# Sequence changes in a two-helix minibinder against a Dps-type protein

The target was the DNA starvation/stationary phase protection protein from a Bdellovibrionales bacterium, possibly one domain of it: MKTNNAKQLFNEPNIRKETFKVPEAVTKIPKSRPITNDKQMVNNFNSLLANEFSLFTKTLNFHWNVTGPRFHSVHQFLNDQYLSLLRVVDDVAERIREIGGNPIGTLTELQRESSLVERPGVRPETSNMIADLMVDHESIELQIKDMLRNYNDSGRDPASEDFLVSLLKKHEEMAWMLKSHIQ

The starting design, a 64-residue minibinder and the first reference: MDKAFLEEAYEALYKYLEELEESGGSMSEEEKEILEKAVRLIARYMYDYYKEVKKERKKEEKKQ

The predicted pose of the binder on its target:
Amino acid sequence: MKTNNAKQLFNEPNIRKETFKVPEAVTKIPKSRPITNDKQMVNNFNSLLANEFSLFTKTLNFHWNVTGPRFHSVHQFLNDQYLSLLRVVDDVAERIREIGGNPIGTLTELQRESSLVERPGVRPETSNMIADLMVDHESIELQIKDMLRNYNDSGRDPASEDFLVSLLKKHEEMAWMLKSHIQ
Amino acid sequence: MDKAFLEEAYEALYKYLEELEESGGSMSEEEKEILEKAVRLIARYMYDYYKEVKKERKKEEKKQ
Repeated sequence: MKTNNAKQLFNEPNIRKETFKVPEAVTKIPKSRPITNDKQMVNNFNSLLANEFSLFTKTLNFHWNVTGPRFHSVHQFLNDQYLSLLRVVDDVAERIREIGGNPIGTLTELQRESSLVERPGVRPETSNMIADLMVDHESIELQIKDMLRNYNDSGRDPASEDFLVSLLKKHEEMAWMLKSHIQ
Repeated sequence: MDKAFLEEAYEALYKYLEELEESGGSMSEEEKEILEKAVRLIARYMYDYYKEVKKERKKEEKKQ
């Protein structure tokens, strides 16, 4: 039976945001010449930051909650991965600064910009935890590949491209290690 | 694709893994391939769905 909720997917609740309104009488300030990517690229990196933070949080949460016969090895393994992801989060935020943008940094902003699935209150079995994280890594890899494609179309920033390739390889490695723990 | 479909895909993945654990033993190479395909399918659906959700949210914010 097909549900009537199909349209709901395109109408997620908007969180009304307070914006600072520029007084109408303010004159335009002369533009300086930036050395950075356009606003679209900053937005793309902030979306990536939100997903990296979500994955870091999910990996940390599973590290806290893993149980079962393989507890010691999986607990230590997830410890290593969430620490690596914390460094990735900081690296992405600093890359945003380096290209002239401002990283988002509140829980409200990060949750709003994240596209990873969360399941509040659910404590899955170890294999389900690992599979969940594998999905997340693969999704971020798709996002990074899209960002890399956009550099070919909109302009070149070799440092950002190199940064994204480095992240892609890190996610591939972490996902490969996750897969080896399902056996 | 909608959110309900994505949730059903996750439920199918979890049920598959539970059935494998109940049967015991290590995963076969065929079972590992099925898992990898399921992971890739769910990741693609999740990424595409939320990319569309963000796109529609931006349109609505500009209307206001």

Nothing here was measured: the structures were computed, and the effect of each change was inferred from how favorably a structure prediction model judged the interface.

1. Note on Y14L with K51T: predicted binding went down. In the reference, binder Tyr14 (helix 1) packed on target Arg119 and Asn128 and hydrogen-bonded to target Asp132, while binder Lys51 (helix 2) formed a salt bridge with target Asp146. Leu14 kept only the Asn128 contact, and Thr51 made no lasting one. The pose also shifted, and binder Glu61 lost its salt bridge with target Arg112. A likely reason is that neither replacement could restore the lost polar and charged contacts. The reference stayed as it was.

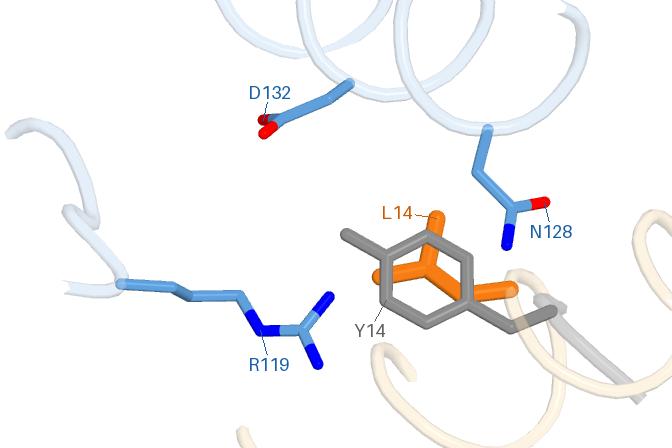
Y14L with target Arg119, Asn128 and Asp132; old side chain gray, new one orange, target residues blue. Each close-up shows one of several predicted models, with close polar atoms joined by dashes; the text counts only contacts that most of the models share.

2. Mutant: E11W with V53N; classification: affinity-reducing, as a prediction. Binder Glu11 (helix 1) had a salt bridge with target Arg119; Trp11 only grazed that arginine. Binder Val53 (helix 2) had no steady contact, and neither did Asn53. The pose moved, and binder Lys54 lost hydrogen bonds to target Ser47 and the backbone of target Glu113. Perhaps so bulky a side chain suited position 11 poorly. The reference was kept.

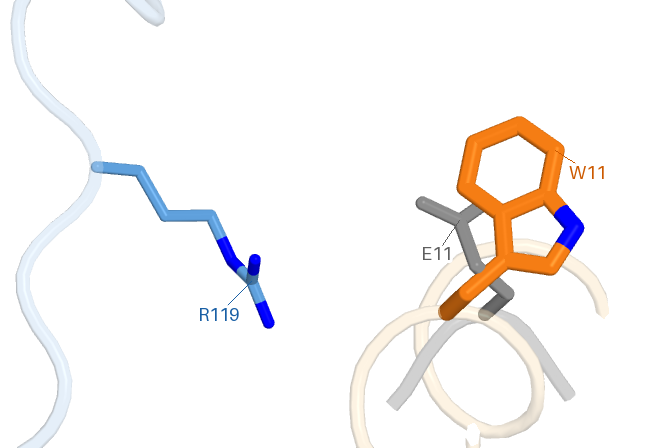
E11W with target Arg119.

3. On this prediction, E21D with Y47G would make binding much weaker. Binder Glu21 (helix 1) had hydrogen-bonded to target Ser127. Binder Tyr47, in the middle of helix 2, had packed on target Leu142, Gln143 and Asp146, with a hydrogen bond to Asp146. The mutant had no reliably placed interface, so its new contacts can't be read. Glycine has no side chain to fill the tyrosine's place, which may account for much of the loss, though E21D came along with it. The reference stood.

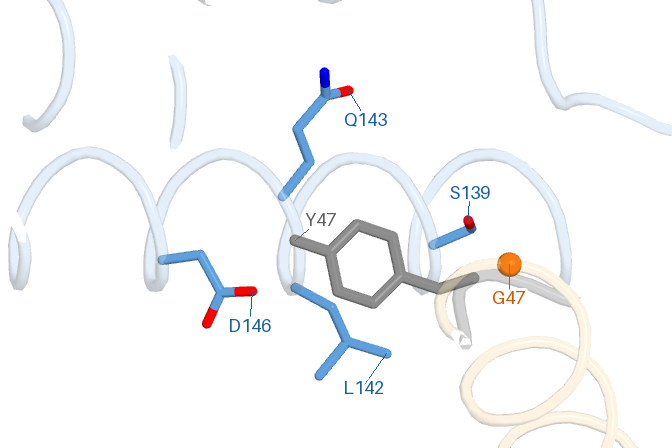
Y47G, laid onto the earlier design's pose, with target Ser139, Leu142, Gln143 and Asp146.

4. Per the model, K3R with V53A probably lowered affinity for the target. Binder Lys3, near the start of helix 1, and binder Val53 had no steady contacts, and their replacements found none. The pose shifted, yet it gained contacts: binder Leu13 on target Ala131, binder Glu18 to target Asn128, and a salt bridge from binder Glu21 to target Arg70. The contacts therefore don't explain the drop. The reference did not change.

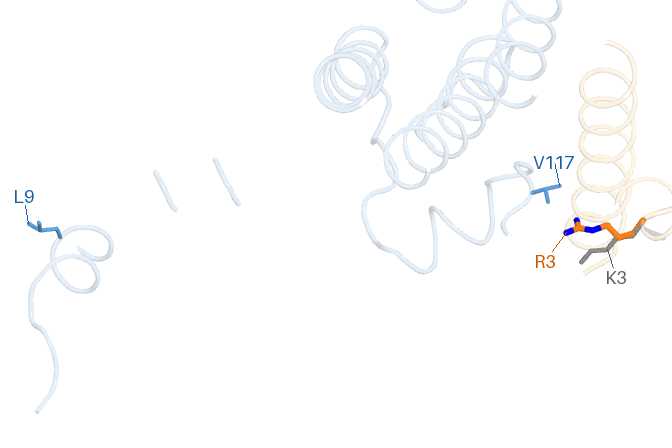
K3R with target Leu9 and Val117.

5. One would expect the Y10F and V53K mutant, compared with the reference, to bind the target about as tightly. Binder Tyr10 (helix 1) had packed on target Val117; Phe10 packed there and on target Val135 too. Lys53 made no steady contact, like the valine before it. The tyrosine's hydroxyl had no recorded partner, so losing it probably cost little while the aromatic ring remained. With no clear gain, neither mutation was carried forward.

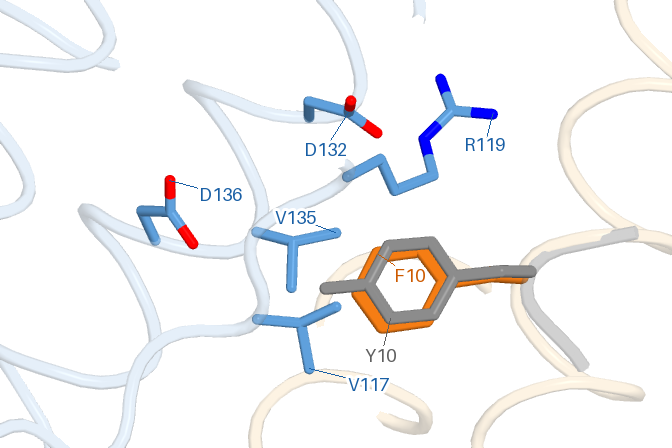
Y10F with target Val117, Arg119, Asp132, Val135 and Asp136.

6. D2I with K3I vs. the reference: predicted to be roughly equivalent. Binder Asp2, in the leading loop, and binder Lys3 had no steady contacts. Ile2 packed on target Val117, a natural meeting of two hydrophobic side chains, while Ile3 touched nothing steadily. Elsewhere, binder Leu17 gained packing on target Ile182, but binder Arg57 lost its salt bridge with target Glu113. Gains and losses may simply have offset each other. The reference stayed.

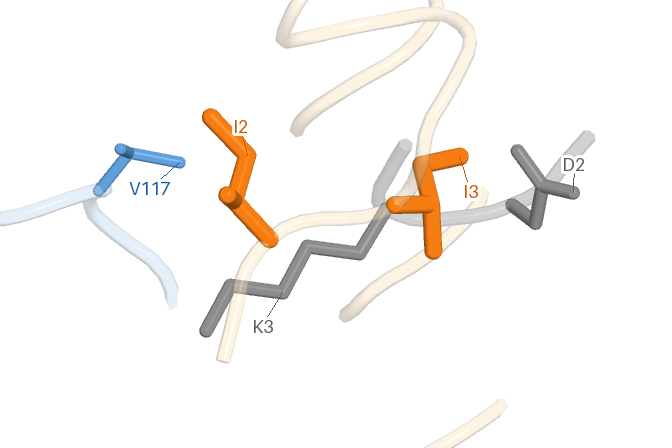
D2I and K3I, with the old binder laid onto the new pose, and target Val117.

7. Note on V39H with R44N: predicted binding went down sharply. Both positions lie on helix 2. Binder Val39 had packed on target Met134 and Val135, and binder Arg44 on target Leu142. No trustworthy pose came back for the mutant. Histidine is more polar than valine and probably suited that hydrophobic patch less well, but the shorter Asn44 may have contributed. The reference was unchanged.

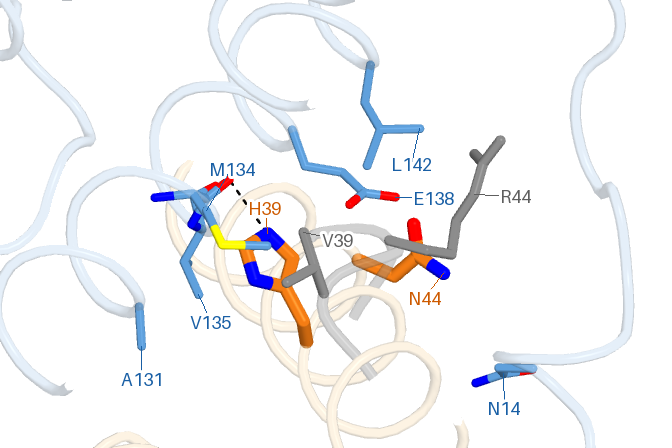
V39H and R44N with target Asn14, Ala131, Met134, Val135, Glu138 and Leu142.

8. Mutant: K3R with E11A; classification: affinity-enhancing, as a prediction. Arg3 brushed target Val117, where Lys3 had held nothing steadily. Ala11 gave up the salt bridge with target Arg119, and binder Tyr14 stopped packing on that same arginine. On contacts alone this looks like a loss, so they don't explain the gain. It does suggest that the Glu11 salt bridge was dispensable. Both mutations were carried forward, and this mutant became the new reference.

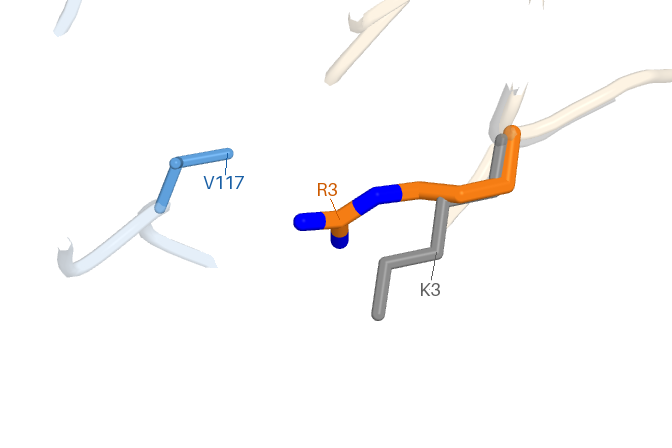
K3R, with the old binder laid onto the new pose, and target Val117.

9. On this prediction, E7K with M46A would make binding much weaker. In the new reference, binder Glu7 (helix 1) formed a salt bridge with target Arg119, and binder Met46 (helix 2) packed on target Leu116 and Val117. The mutant's interface could not be placed with confidence. Lysine would put positive charge near a positive arginine, and alanine is much smaller than methionine; either change could have hurt. The reference from mutant 8 remained.

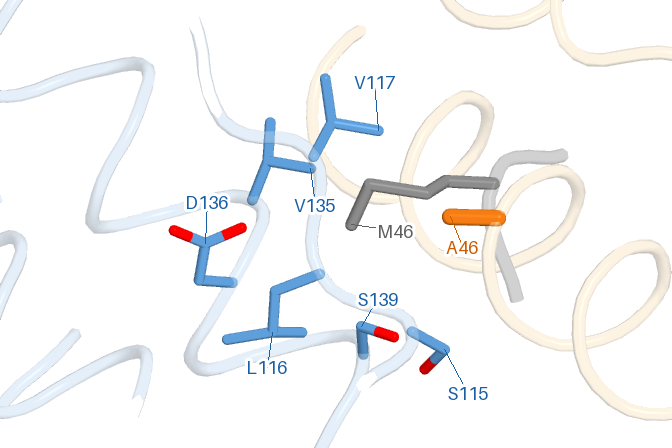
M46A with target Ser115, Leu116, Val117, Val135, Asp136 and Ser139.

10. Per the model, M27H with I42F probably lowered affinity for the target by a wide margin. Binder Met27, in the loop between the helices, had packed on target Ile182 and Gln183, with a backbone-to-backbone hydrogen bond to Gln183. Binder Ile42 (helix 2) had packed on target Val135. The mutant gave no dependable pose. A larger, aromatic Phe42 may have crowded its site, but the pair can't be separated here. The reference held.

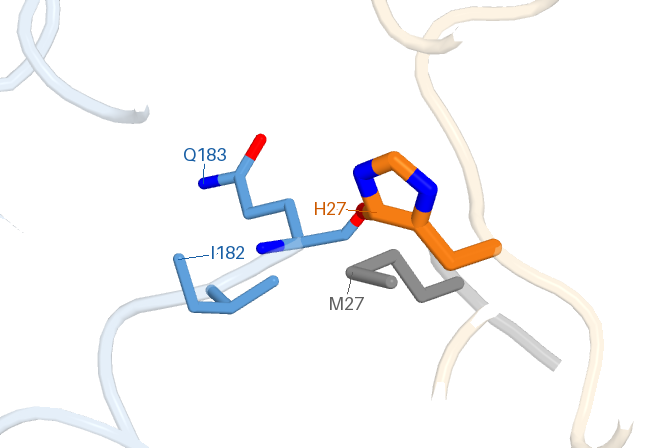
M27H with target Ile182 and Gln183.

11. One would expect the A12P and K54E mutant, compared with the reference, to bind the target far more weakly. Binder Ala12 (helix 1) had no steady contact; Pro12 just grazed target Phe10. Binder Lys54 (helix 2) had hydrogen-bonded to target Ser47 and Ser115 and to the backbone of target Glu113, and had packed on Glu113. Glu54 instead brought a like charge close to Glu113. That repulsion is a plausible cause, as is proline's tendency to disrupt helices. The pose shifted, and the reference was retained.

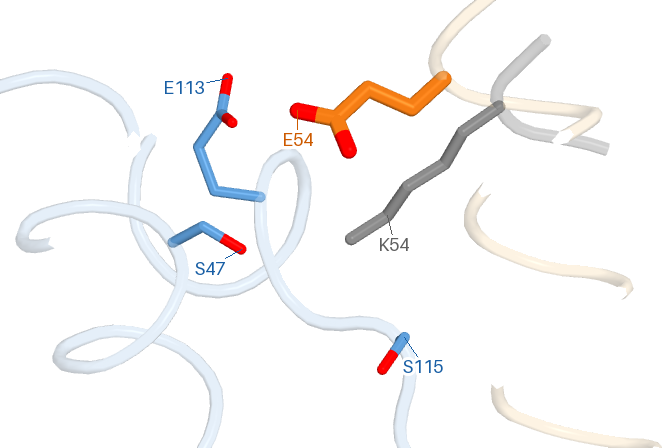
K54E with target Ser47, Glu113 and Ser115.

12. M27H with E52H vs. the reference: predicted to be weaker. This time the pose was readable. His27 made only slight contact with target Ile182 and Gln183, where Met27 had packed on both. Position 52 (helix 2) had no steady contact before or after. The more polar histidine was probably a poorer match for Ile182 than methionine. Neither mutation was kept.

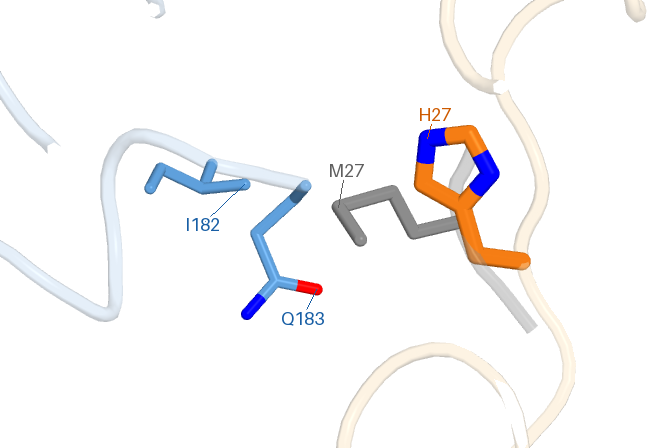
M27H with target Ile182 and Gln183.

13. Note on E7H with Y47E: predicted binding went down steeply. Binder Glu7 had its salt bridge with target Arg119, and binder Tyr47 its packing on target Leu142, Gln143 and Asp146, plus the hydrogen bond to Asp146. No firm pose emerged for the mutant. Glu47 has no aromatic ring and would bring negative charge toward Asp146, a likely handicap, though E7H may share the blame. The reference stayed in place.

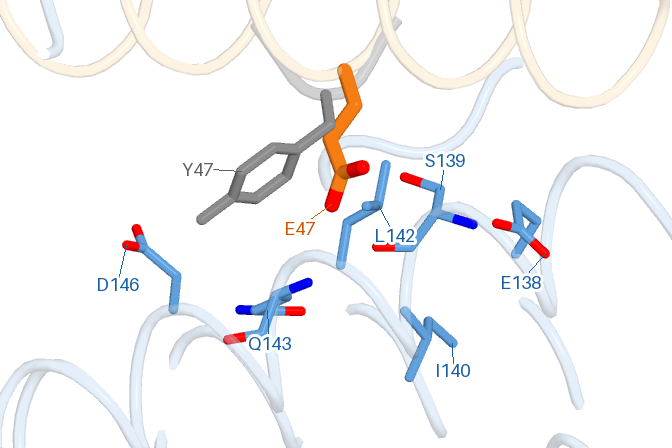
Y47E, laid onto the earlier design's pose, with target Glu138, Ser139, Ile140, Leu142, Gln143 and Asp146.

14. Mutant: E21N with K32L; classification: affinity-enhancing, as a prediction. Binder Glu21 had a salt bridge with target Arg70; Asn21 merely brushed target Ser127. Binder Lys32, early in helix 2, had no steady contact, whereas Leu32 packed on target Gln183. Binder Tyr10 lost its packing on target Arg119. The new leucine contact may have helped, but the two mutations were not tested apart. Both were carried forward alongside K3R and E11A, giving a new reference.

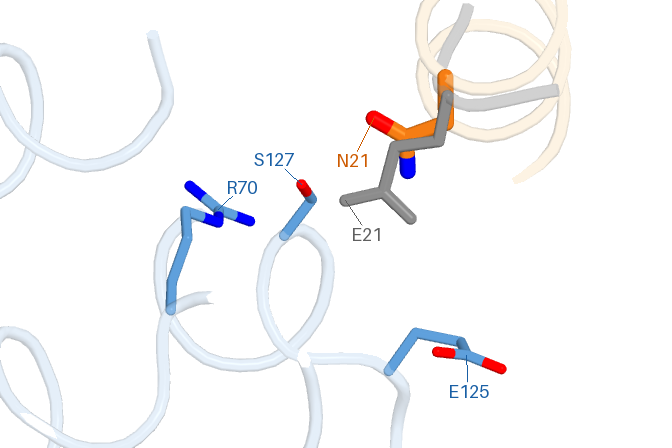
E21N with target Arg70, Glu125 and Ser127.

15. On this prediction, Y10L with Y50Q would make binding much weaker. Leu10 still packed on target Val117 and Val135, as Tyr10 had. Gln50 (helix 2) kept the tyrosine's packing on target Ser115 and added hydrogen bonds to target Ser47, Asn51 and Ser115. Elsewhere, binder Glu7 lost its salt bridge with target Arg119, and binder Arg40 its packing on target Glu138. Those losses hardly seem enough for so large a drop; the removal of two aromatic rings may matter. The reference was not replaced.

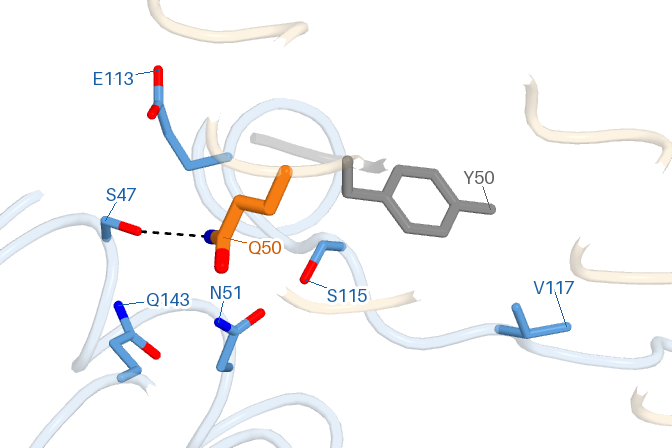
Y50Q with target Ser47, Asn51, Glu113, Ser115, Val117 and Gln143.

16. Per the model, Y47A with K54L probably lowered affinity for the target severely. The reference had Tyr47 against target Leu142, Gln143 and Asp146, and Lys54 bonded to target Ser47, Ser115 and the backbone of Glu113. The mutant had no pose worth reading. Alanine is too small to replace the tyrosine's contacts, and leucine can't form lysine's hydrogen bonds, so both probably cost something. The reference persisted.

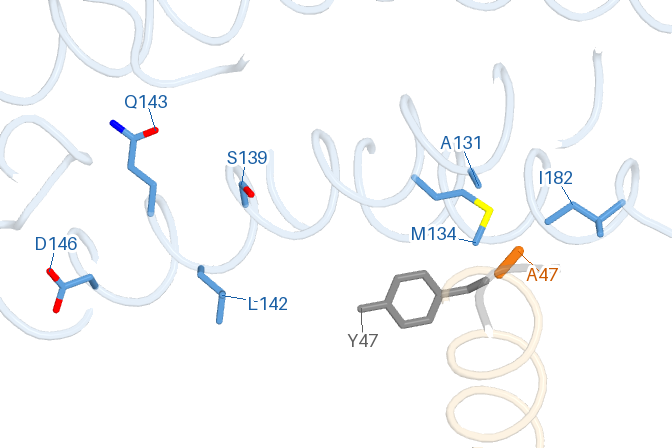
Y47A with target Ala131, Met134, Ser139, Leu142, Gln143, Asp146 and Ile182.

17. One would expect the D2T and Y49F mutant, compared with the reference, to bind the target more weakly. Binder Asp2 (leading loop) and binder Tyr49 (helix 2) had no steady target contacts, and Thr2 and Phe49 had none either. The contacts offer no explanation. The reference remained the one from mutant 14.

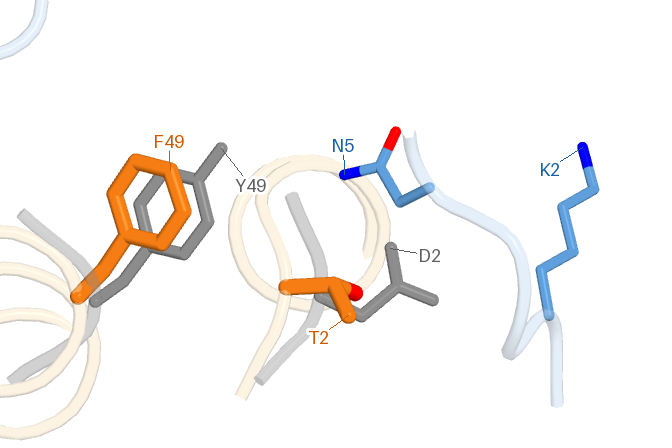
D2T and Y49F with target Lys2 and Asn5.

The overall best was therefore the starting design with K3R, E11A, E21N and K32L, predicted to bind better than the start: MDRAFLEEAYAALYKYLEELNESGGSMSEEELEILEKAVRLIARYMYDYYKEVKKERKKEEKKQ

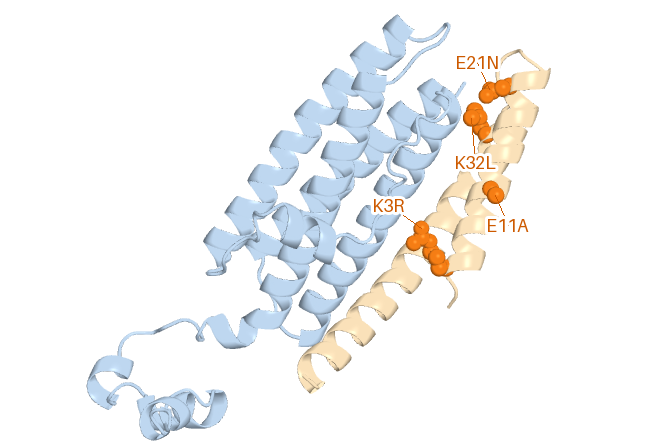
The whole final complex, target pale blue and binder pale orange, with the side chains that differ from the start as orange spheres.

What did this target want from a binder? The predictions favor a helix 2 with a hydrophobic face: Val39, Ile42, Ala43 and Met46 against target Met134, Val135, Leu116 and Val117. They favor tyrosine at 47 most consistently. Glycine, glutamate and alanine there all came with large predicted losses, although each had a partner mutation. At position 10, an aromatic ring looks preferable: phenylalanine was tolerated, while leucine appeared in a much weaker pair.

Near the ends of the interface, the predictions favor Lys54 beside target Ser47, Ser115 and Glu113, and methionine at loop position 27 beside Ile182 and Gln183. A negative charge at 7, facing target Arg119, also looks worth keeping, though both replacements were tested in pairs. Leucine at 32 is a reasonable choice next to Gln183.

The changes to avoid are polar or shrunken side chains on the hydrophobic face, and like charges near Arg119, Glu113 or Asp146. Not every salt bridge deserves protection, since those of Glu11 and Glu21 were lost in pairs predicted to improve binding. Nor is a position without contacts automatically free to change: several such pairs were predicted to weaken binding for reasons the contacts don't show.